A histidine on a target helix is the landmark of this site, ringed by framework and CDR3 residues of the starting nanobody. The target is a bacterial ABM domain-containing protein, which also offers the binder a neighbouring strand. All structures and effects described here come from computation, and none has been checked by experiment.

Target sequence: MKYGQIFTYKLELDSKEEYIKQFVDPFAETISKAKGLISKVWMADFDNQFSSFYLWETKEDMNAFMATPEIDVVAHLPFLKDLKIVAIPVVDEASKITRGI

Starting nanobody: QVQLQESGGGLVQAGGSLRLTCALSERTSNLFSQGWFRQPPGKEREFVASLRASTGTTHYTDSVKGRFTISRDNAENTLYLQMNSLKTEDTAVYYCAAAVVLSERPLILKSYWGQGTQVTVSS

The predicted pose of the binder on its target:
Amino acid sequence: MKYGQIFTYKLELDSKEEYIKQFVDPFAETISKAKGLISKVWMADFDNQFSSFYLWETKEDMNAFMATPEIDVVAHLPFLKDLKIVAIPVVDEASKITRGI
Amino acid sequence: QVQLQESGGGLVQAGGSLRLTCALSERTSNLFSQGWFRQPPGKEREFVASLRASTGTTHYTDSVKGRFTISRDNAENTLYLQMNSLKTEDTAVYYCAAAVVLSERPLILKSYWGQGTQVTVSS
Repeated sequence: MKYGQIFTYKLELDSKEEYIKQFVDPFAETISKAKGLISKVWMADFDNQFSSFYLWETKEDMNAFMATPEIDVVAHLPFLKDLKIVAIPVVDEASKITRGI
Repeated sequence: QVQLQESGGGLVQAGGSLRLTCALSERTSNLFSQGWFRQPPGKEREFVASLRASTGTTHYTDSVKGRFTISRDNAENTLYLQMNSLKTEDTAVYYCAAAVVLSERPLILKSYWGQGTQVTVSS
């Protein structure tokens, strides 16, 4: 069963350039190699709304990612506040209609 | 409100040892992870070590592996960092951090930080 996972947070960073340098660059390659990750979408208005959506092949793959040291590092980033993580099963048939899977 | 207080910093010669202590002021049953970070002079704060509360699993940045050990005394609500074979590049302000679970469904984490303790390693 596929899972959708949403991280929502605030980033106290001065610019889009700092977002790329301090948030995207340190983590993107490792995240891209996570077992069972189908896709990740990074979302930001560069003000007060920052989020990421992960699509996972299985709940087990998602849980293995949550156990990695990268999550410990992210949870303690000094510029990252109010971390909220939601995980919900994907509704496969509906999502296929709209090309979400 | 969780409060963290570091102690054990100071001046030490290269090759020496220090043990940093971080006391948490409130209940710890909702810890997600704890960690140590450091800010070298003129540099950004960087990760040193972490401990995942649910599994006891530890992680270290490469430059400290084999020299530093993170551990926790649950009865005393205290996190430690044992630093051995110290090098001048270990000079930094060391910060203790804790990520606390405010909610499980959805998972909501809040990070708390200590004020830092200075570690200076002289050659």

Numbering is sequential along each chain and follows no antibody scheme. Each candidate is compared with the parent sequence, the best design up to that point.

The first candidate puts alanine in place of Leu107, a CDR3 residue that lies against target Ile85 and pairs with its backbone. The edit is expected to reduce affinity. Alanine keeps both the hydrogen bond and some contact, so the loss probably reflects less buried hydrophobic surface.

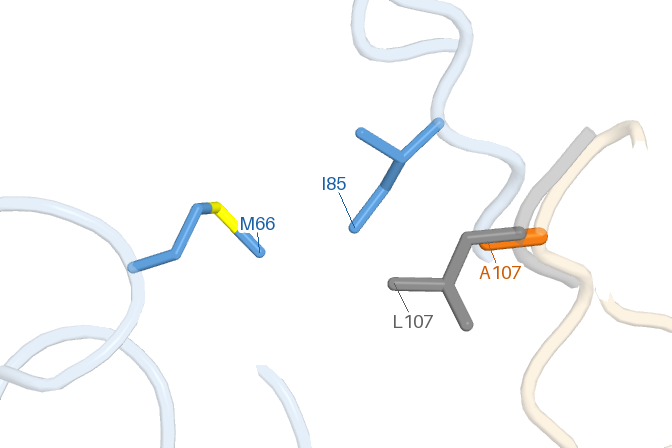
Alanine in place of Leu107 near target Met66 and Ile85, with the old side chain gray, the new one orange and target residues blue. Here and below, any dashes link polar atoms that lie close in one sampled model; the text goes by what most predictions agree on, which may be fewer bonds.

In CDR1, tryptophan goes in place of Ser33, which rests against target Asp72. A large reduction in affinity is expected. No reliable binding arrangement emerges, perhaps because an indole ring cannot fit so close to the helix.

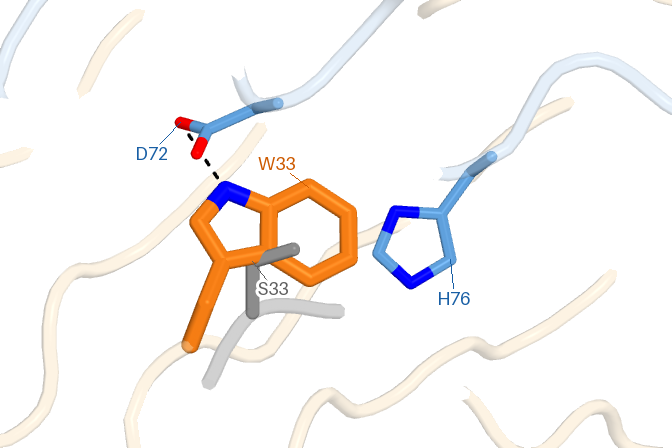
Tryptophan in place of Ser33, with target Asp72 and His76.

Glutamate in place of Pro106 alters a CDR3 residue that touches target Lys84 and Val86. Affinity is expected to fall. Glutamate keeps those contacts and adds a salt bridge to Lys84 and a backbone hydrogen bond to target Ile85. Elsewhere, target His76 gains a hydrogen bond with binder Ser33 but loses its bond and packing with binder Ala99. The new polar contacts may not make up for proline's restraint on the loop.

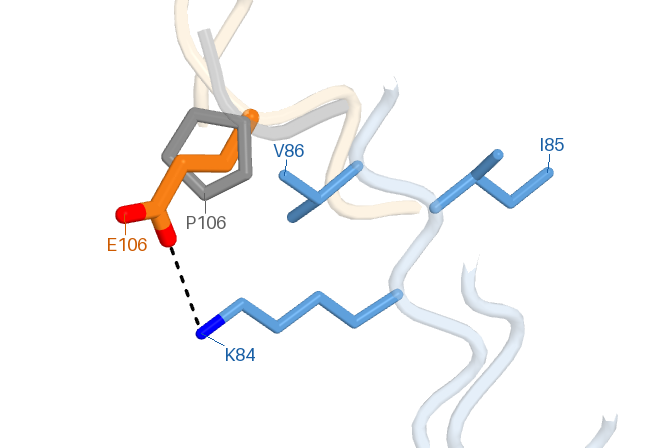
Glutamate in place of Pro106, with target Lys84, Ile85 and Val86.

Isoleucine in place of Pro106 brings a branched hydrocarbon to the same strand contacts. This too is expected to reduce affinity. Isoleucine touches target Val86 but not Lys84, and the same rearrangement occurs around target His76, suggesting that losing proline is the shared problem.

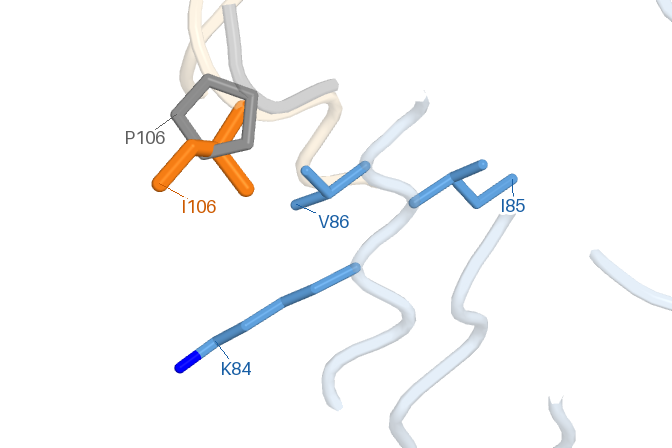
Isoleucine in place of Pro106, with target Lys84, Ile85 and Val86.

The next candidate has valine in place of Phe32 and leucine in place of Arg52. Phe32 leans on target Ile71, while Arg52, in CDR2, touches target Ala67, hydrogen-bonds to the backbone of Met66 and Thr68, and forms a salt bridge with Asp72. Together the edits are expected to reduce affinity sharply. The binder's placement becomes uncertain. Leucine cannot reproduce arginine's polar bonds and valine has less reach than phenylalanine, so either could be responsible.

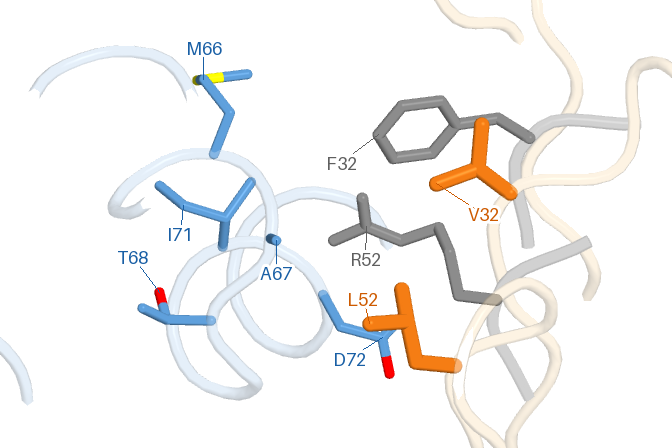
Leucine in place of Arg52 and valine in place of Phe32, with target Met66, Ala67, Thr68, Ile71 and Asp72.

Arginine in place of Pro106 comes with valine in place of Ile108. Both original residues contact target Lys84, and the proline also meets Val86. Predicted affinity drops steeply, with no dependable model of the complex. A looser loop, repulsion from the lysine and reduced packing could each contribute.

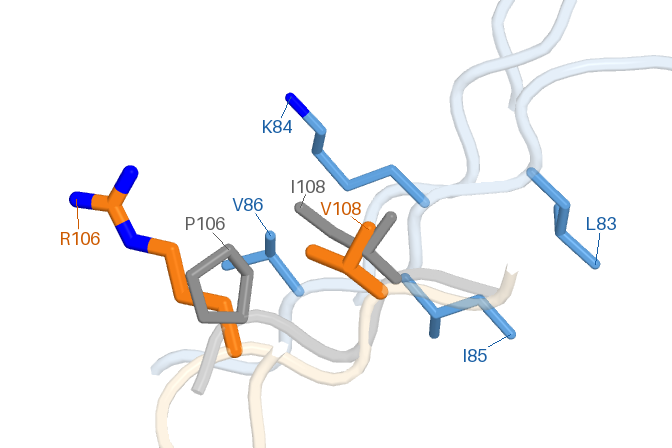
Arginine in place of Pro106 and valine in place of Ile108, with target Leu83 through Val86.

Asparagine in place of Leu107 and isoleucine in place of Leu109 change the residues whose backbones pair with target Ile85 and Leu83, respectively. The combination is expected to reduce affinity greatly. Its contacts cannot be assigned reliably, but added polarity or branching near the backbone might disturb the strand pairing.

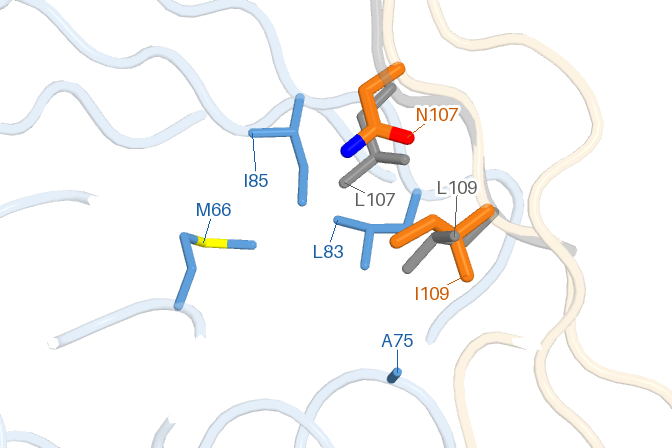
Asparagine in place of Leu107 and isoleucine in place of Leu109, with target Met66, Ala75, Leu83 and Ile85.

Another candidate places methionine in place of His59, which touches target Pro69, and lysine in place of Leu109, the backbone partner of target Leu83. Much lower affinity is expected, and the binding geometry is unresolved. One possible cause is a charge introduced into hydrophobic surroundings.

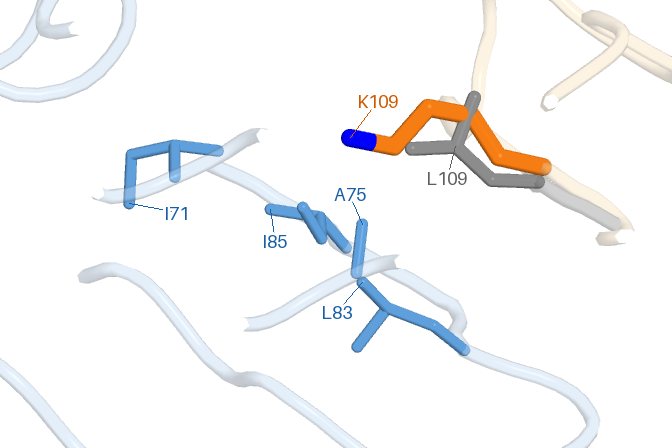
Lysine in place of Leu109, with target Ile71, Ala75, Leu83 and Ile85.

Leucine in place of Ala99 is paired with arginine in place of Ile108. Ala99 touches target His76 and hydrogen-bonds to it through the binder backbone, while Ile108 lies along target Lys84. These edits are expected to enhance affinity greatly. Leu99 gives up the hydrogen bond but spreads across target Asp72, Ala75 and His76, and Arg108 stays against Lys84 despite their like charges. Binder Phe47 gains contact with target Pro69, and binder Ser111 with His76, while binder Ser50 and Trp113 ease away from target Asp72 and Pro78, respectively. Fuller coverage of the helix is a plausible explanation, although neither edit is tested alone. Both enter the parent sequence.

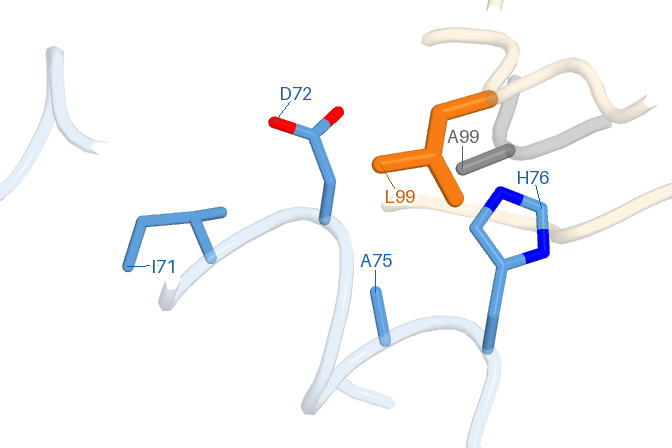
Leucine in place of Ala99, with target Ile71, Asp72, Ala75 and His76.

On this background, glycine goes in place of Ser50 and aspartate in place of Ala98. The serine only grazes target Pro69 and Asp72, as the alanine does His76. The expected result is a large reduction in affinity. Neither new residue holds a consistent target contact, and the binder shifts, separating its Phe32, Phe47 and Ala97 from target Ile71, Pro69 and His76, respectively. Extra flexibility or a poorly accommodated charge may distort the binding face.

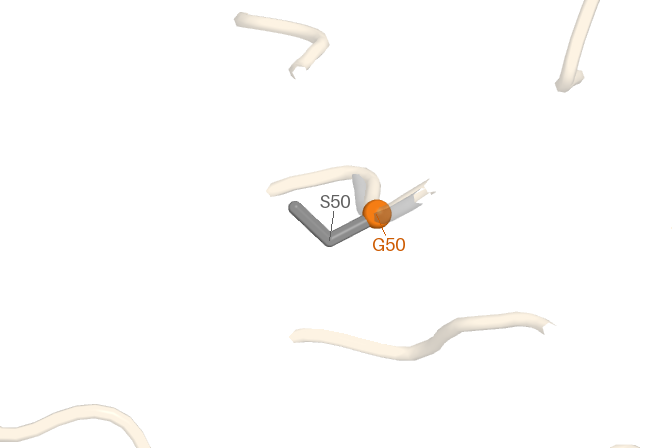
Glycine in place of Ser50, with the old binder superimposed on the new pose and no target residue near enough to show.

Asparagine in place of Ala98, at the fringe of target His76, accompanies phenylalanine in place of Arg108, beside target Lys84. This candidate is expected to reduce affinity severely. No trustworthy complex is obtained, so contacts cannot explain the loss, but removing the like-charge pair does not ensure a gain.

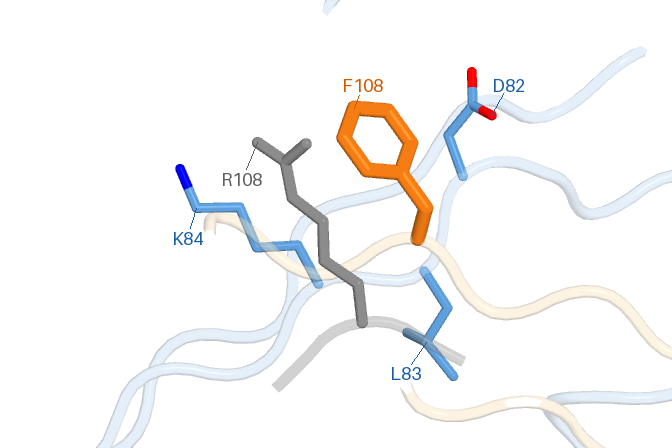
Phenylalanine in place of Arg108, overlaid on the earlier pose, with target Asp82, Leu83 and Lys84.

Next come glycine in place of Ser33, which now hydrogen-bonds to target Asp72, and leucine in place of Ala97, which abuts target His76. Affinity is predicted to fall far below that of the parent sequence. The binder has no well-defined position. Glycine removes the serine hydroxyl and leucine may crowd the histidine, but their effects cannot be separated.

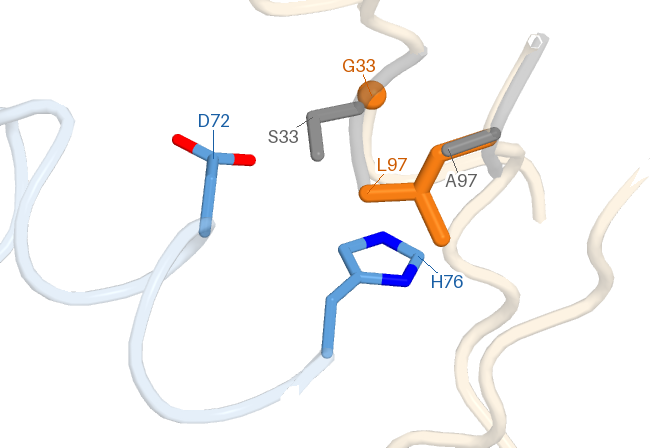
Leucine in place of Ala97 and glycine in place of Ser33, overlaid on the earlier pose, with target Asp72 and His76.

Valine in place of Ala98 is a lone edit at a residue that just brushes target His76. It is expected to enhance affinity and joins the parent sequence. Valine's contact is equally marginal, so the interface offers no direct explanation. The larger hydrophobic side chain may support the base of CDR3.

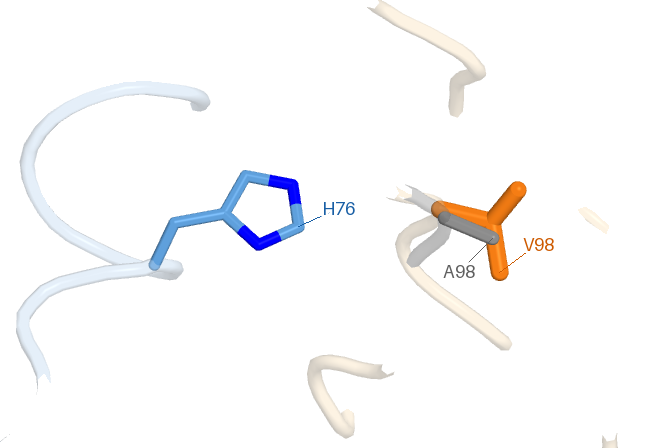
Valine in place of Ala98, with target His76.

Histidine in place of Pro106 revisits a residue that now rests on target Lys84. A reduction in affinity is expected. Histidine reaches target Val86 as well as Lys84, again suggesting that proline's backbone shape matters more than added contact.

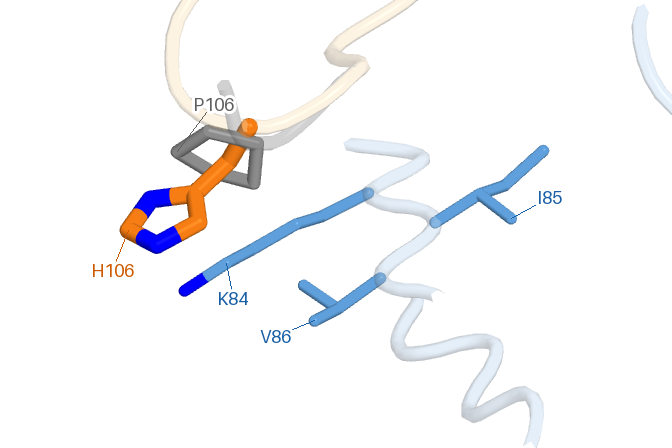
Histidine in place of Pro106, with target Lys84, Ile85 and Val86.

Tryptophan in place of Pro106, next to target Lys84, is combined with isoleucine in place of Leu109, which touches target Leu83 and pairs with its backbone. The pair is expected to reduce affinity substantially. Isoleucine preserves those interactions and tryptophan meets both Lys84 and Val86, so the cost may lie in loop conformation.

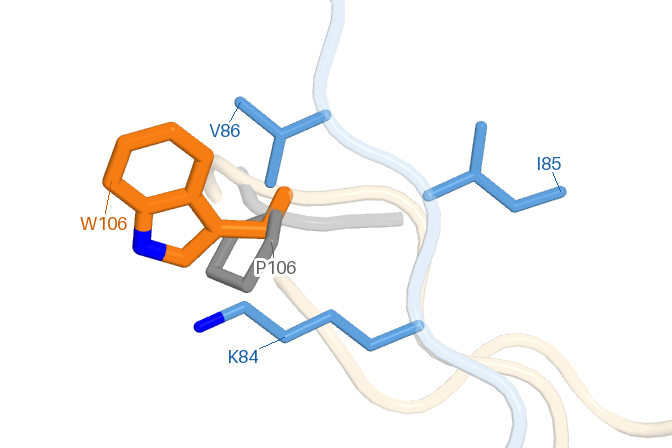
Tryptophan in place of Pro106, with target Lys84, Ile85 and Val86.

Methionine in place of His59, the CDR2 neighbour of target Pro69, now appears alone. Predicted affinity is essentially unchanged, and the parent sequence keeps histidine. Methionine touches target Thr68 as well as Pro69, while binder Leu99 loses contact with target Asp72. This tolerance points to Lys109 as the likelier liability in the earlier pairing, although the backgrounds differ.

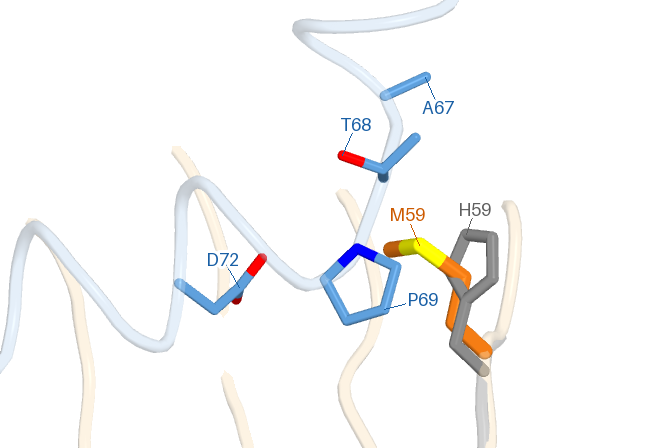
Methionine in place of His59, with target Ala67, Thr68, Pro69 and Asp72.

The best design overall carries valine in place of Ala98, leucine in place of Ala99 and arginine in place of Ile108. Together they are expected to enhance affinity greatly over the start, and the interface is modelled with confidence.

Final nanobody: QVQLQESGGGLVQAGGSLRLTCALSERTSNLFSQGWFRQPPGKEREFVASLRASTGTTHYTDSVKGRFTISRDNAENTLYLQMNSLKTEDTAVYYCAVLVVLSERPLRLKSYWGQGTQVTVSS

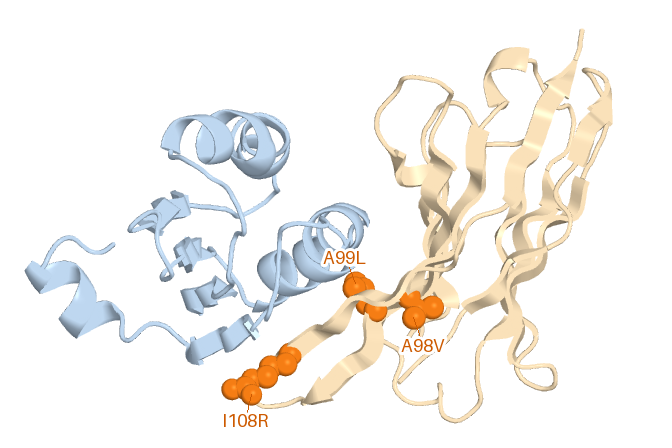
The final complex, with the target pale blue, the binder pale orange and the side chains that differ from the start as orange spheres.

For this target, the predictions favor a binder that covers the helix while pairing with the strand. Binder Phe37, Ala97, Leu99, Ser111 and Trp113 surround target His76, with a hydrophobic valine preferred at binder position 98. Aromatic Phe32 and Phe47 cover target Ile71, Pro69 and Val73. Target Asp72 is suited by a small hydrogen-bonding serine at binder position 33 and a positive arginine at 52, while position 59 accepts histidine or methionine.

Along the strand, the predictions favor proline at binder position 106 and leucines at 107 and 109, with arginine accommodated at 108. They disfavor replacing that proline, shrinking Leu107 or putting a bulky ring at 33. Polar residues at 98 and replacements for Arg52 or Leu109 also look best avoided, though that evidence comes only from combined edits.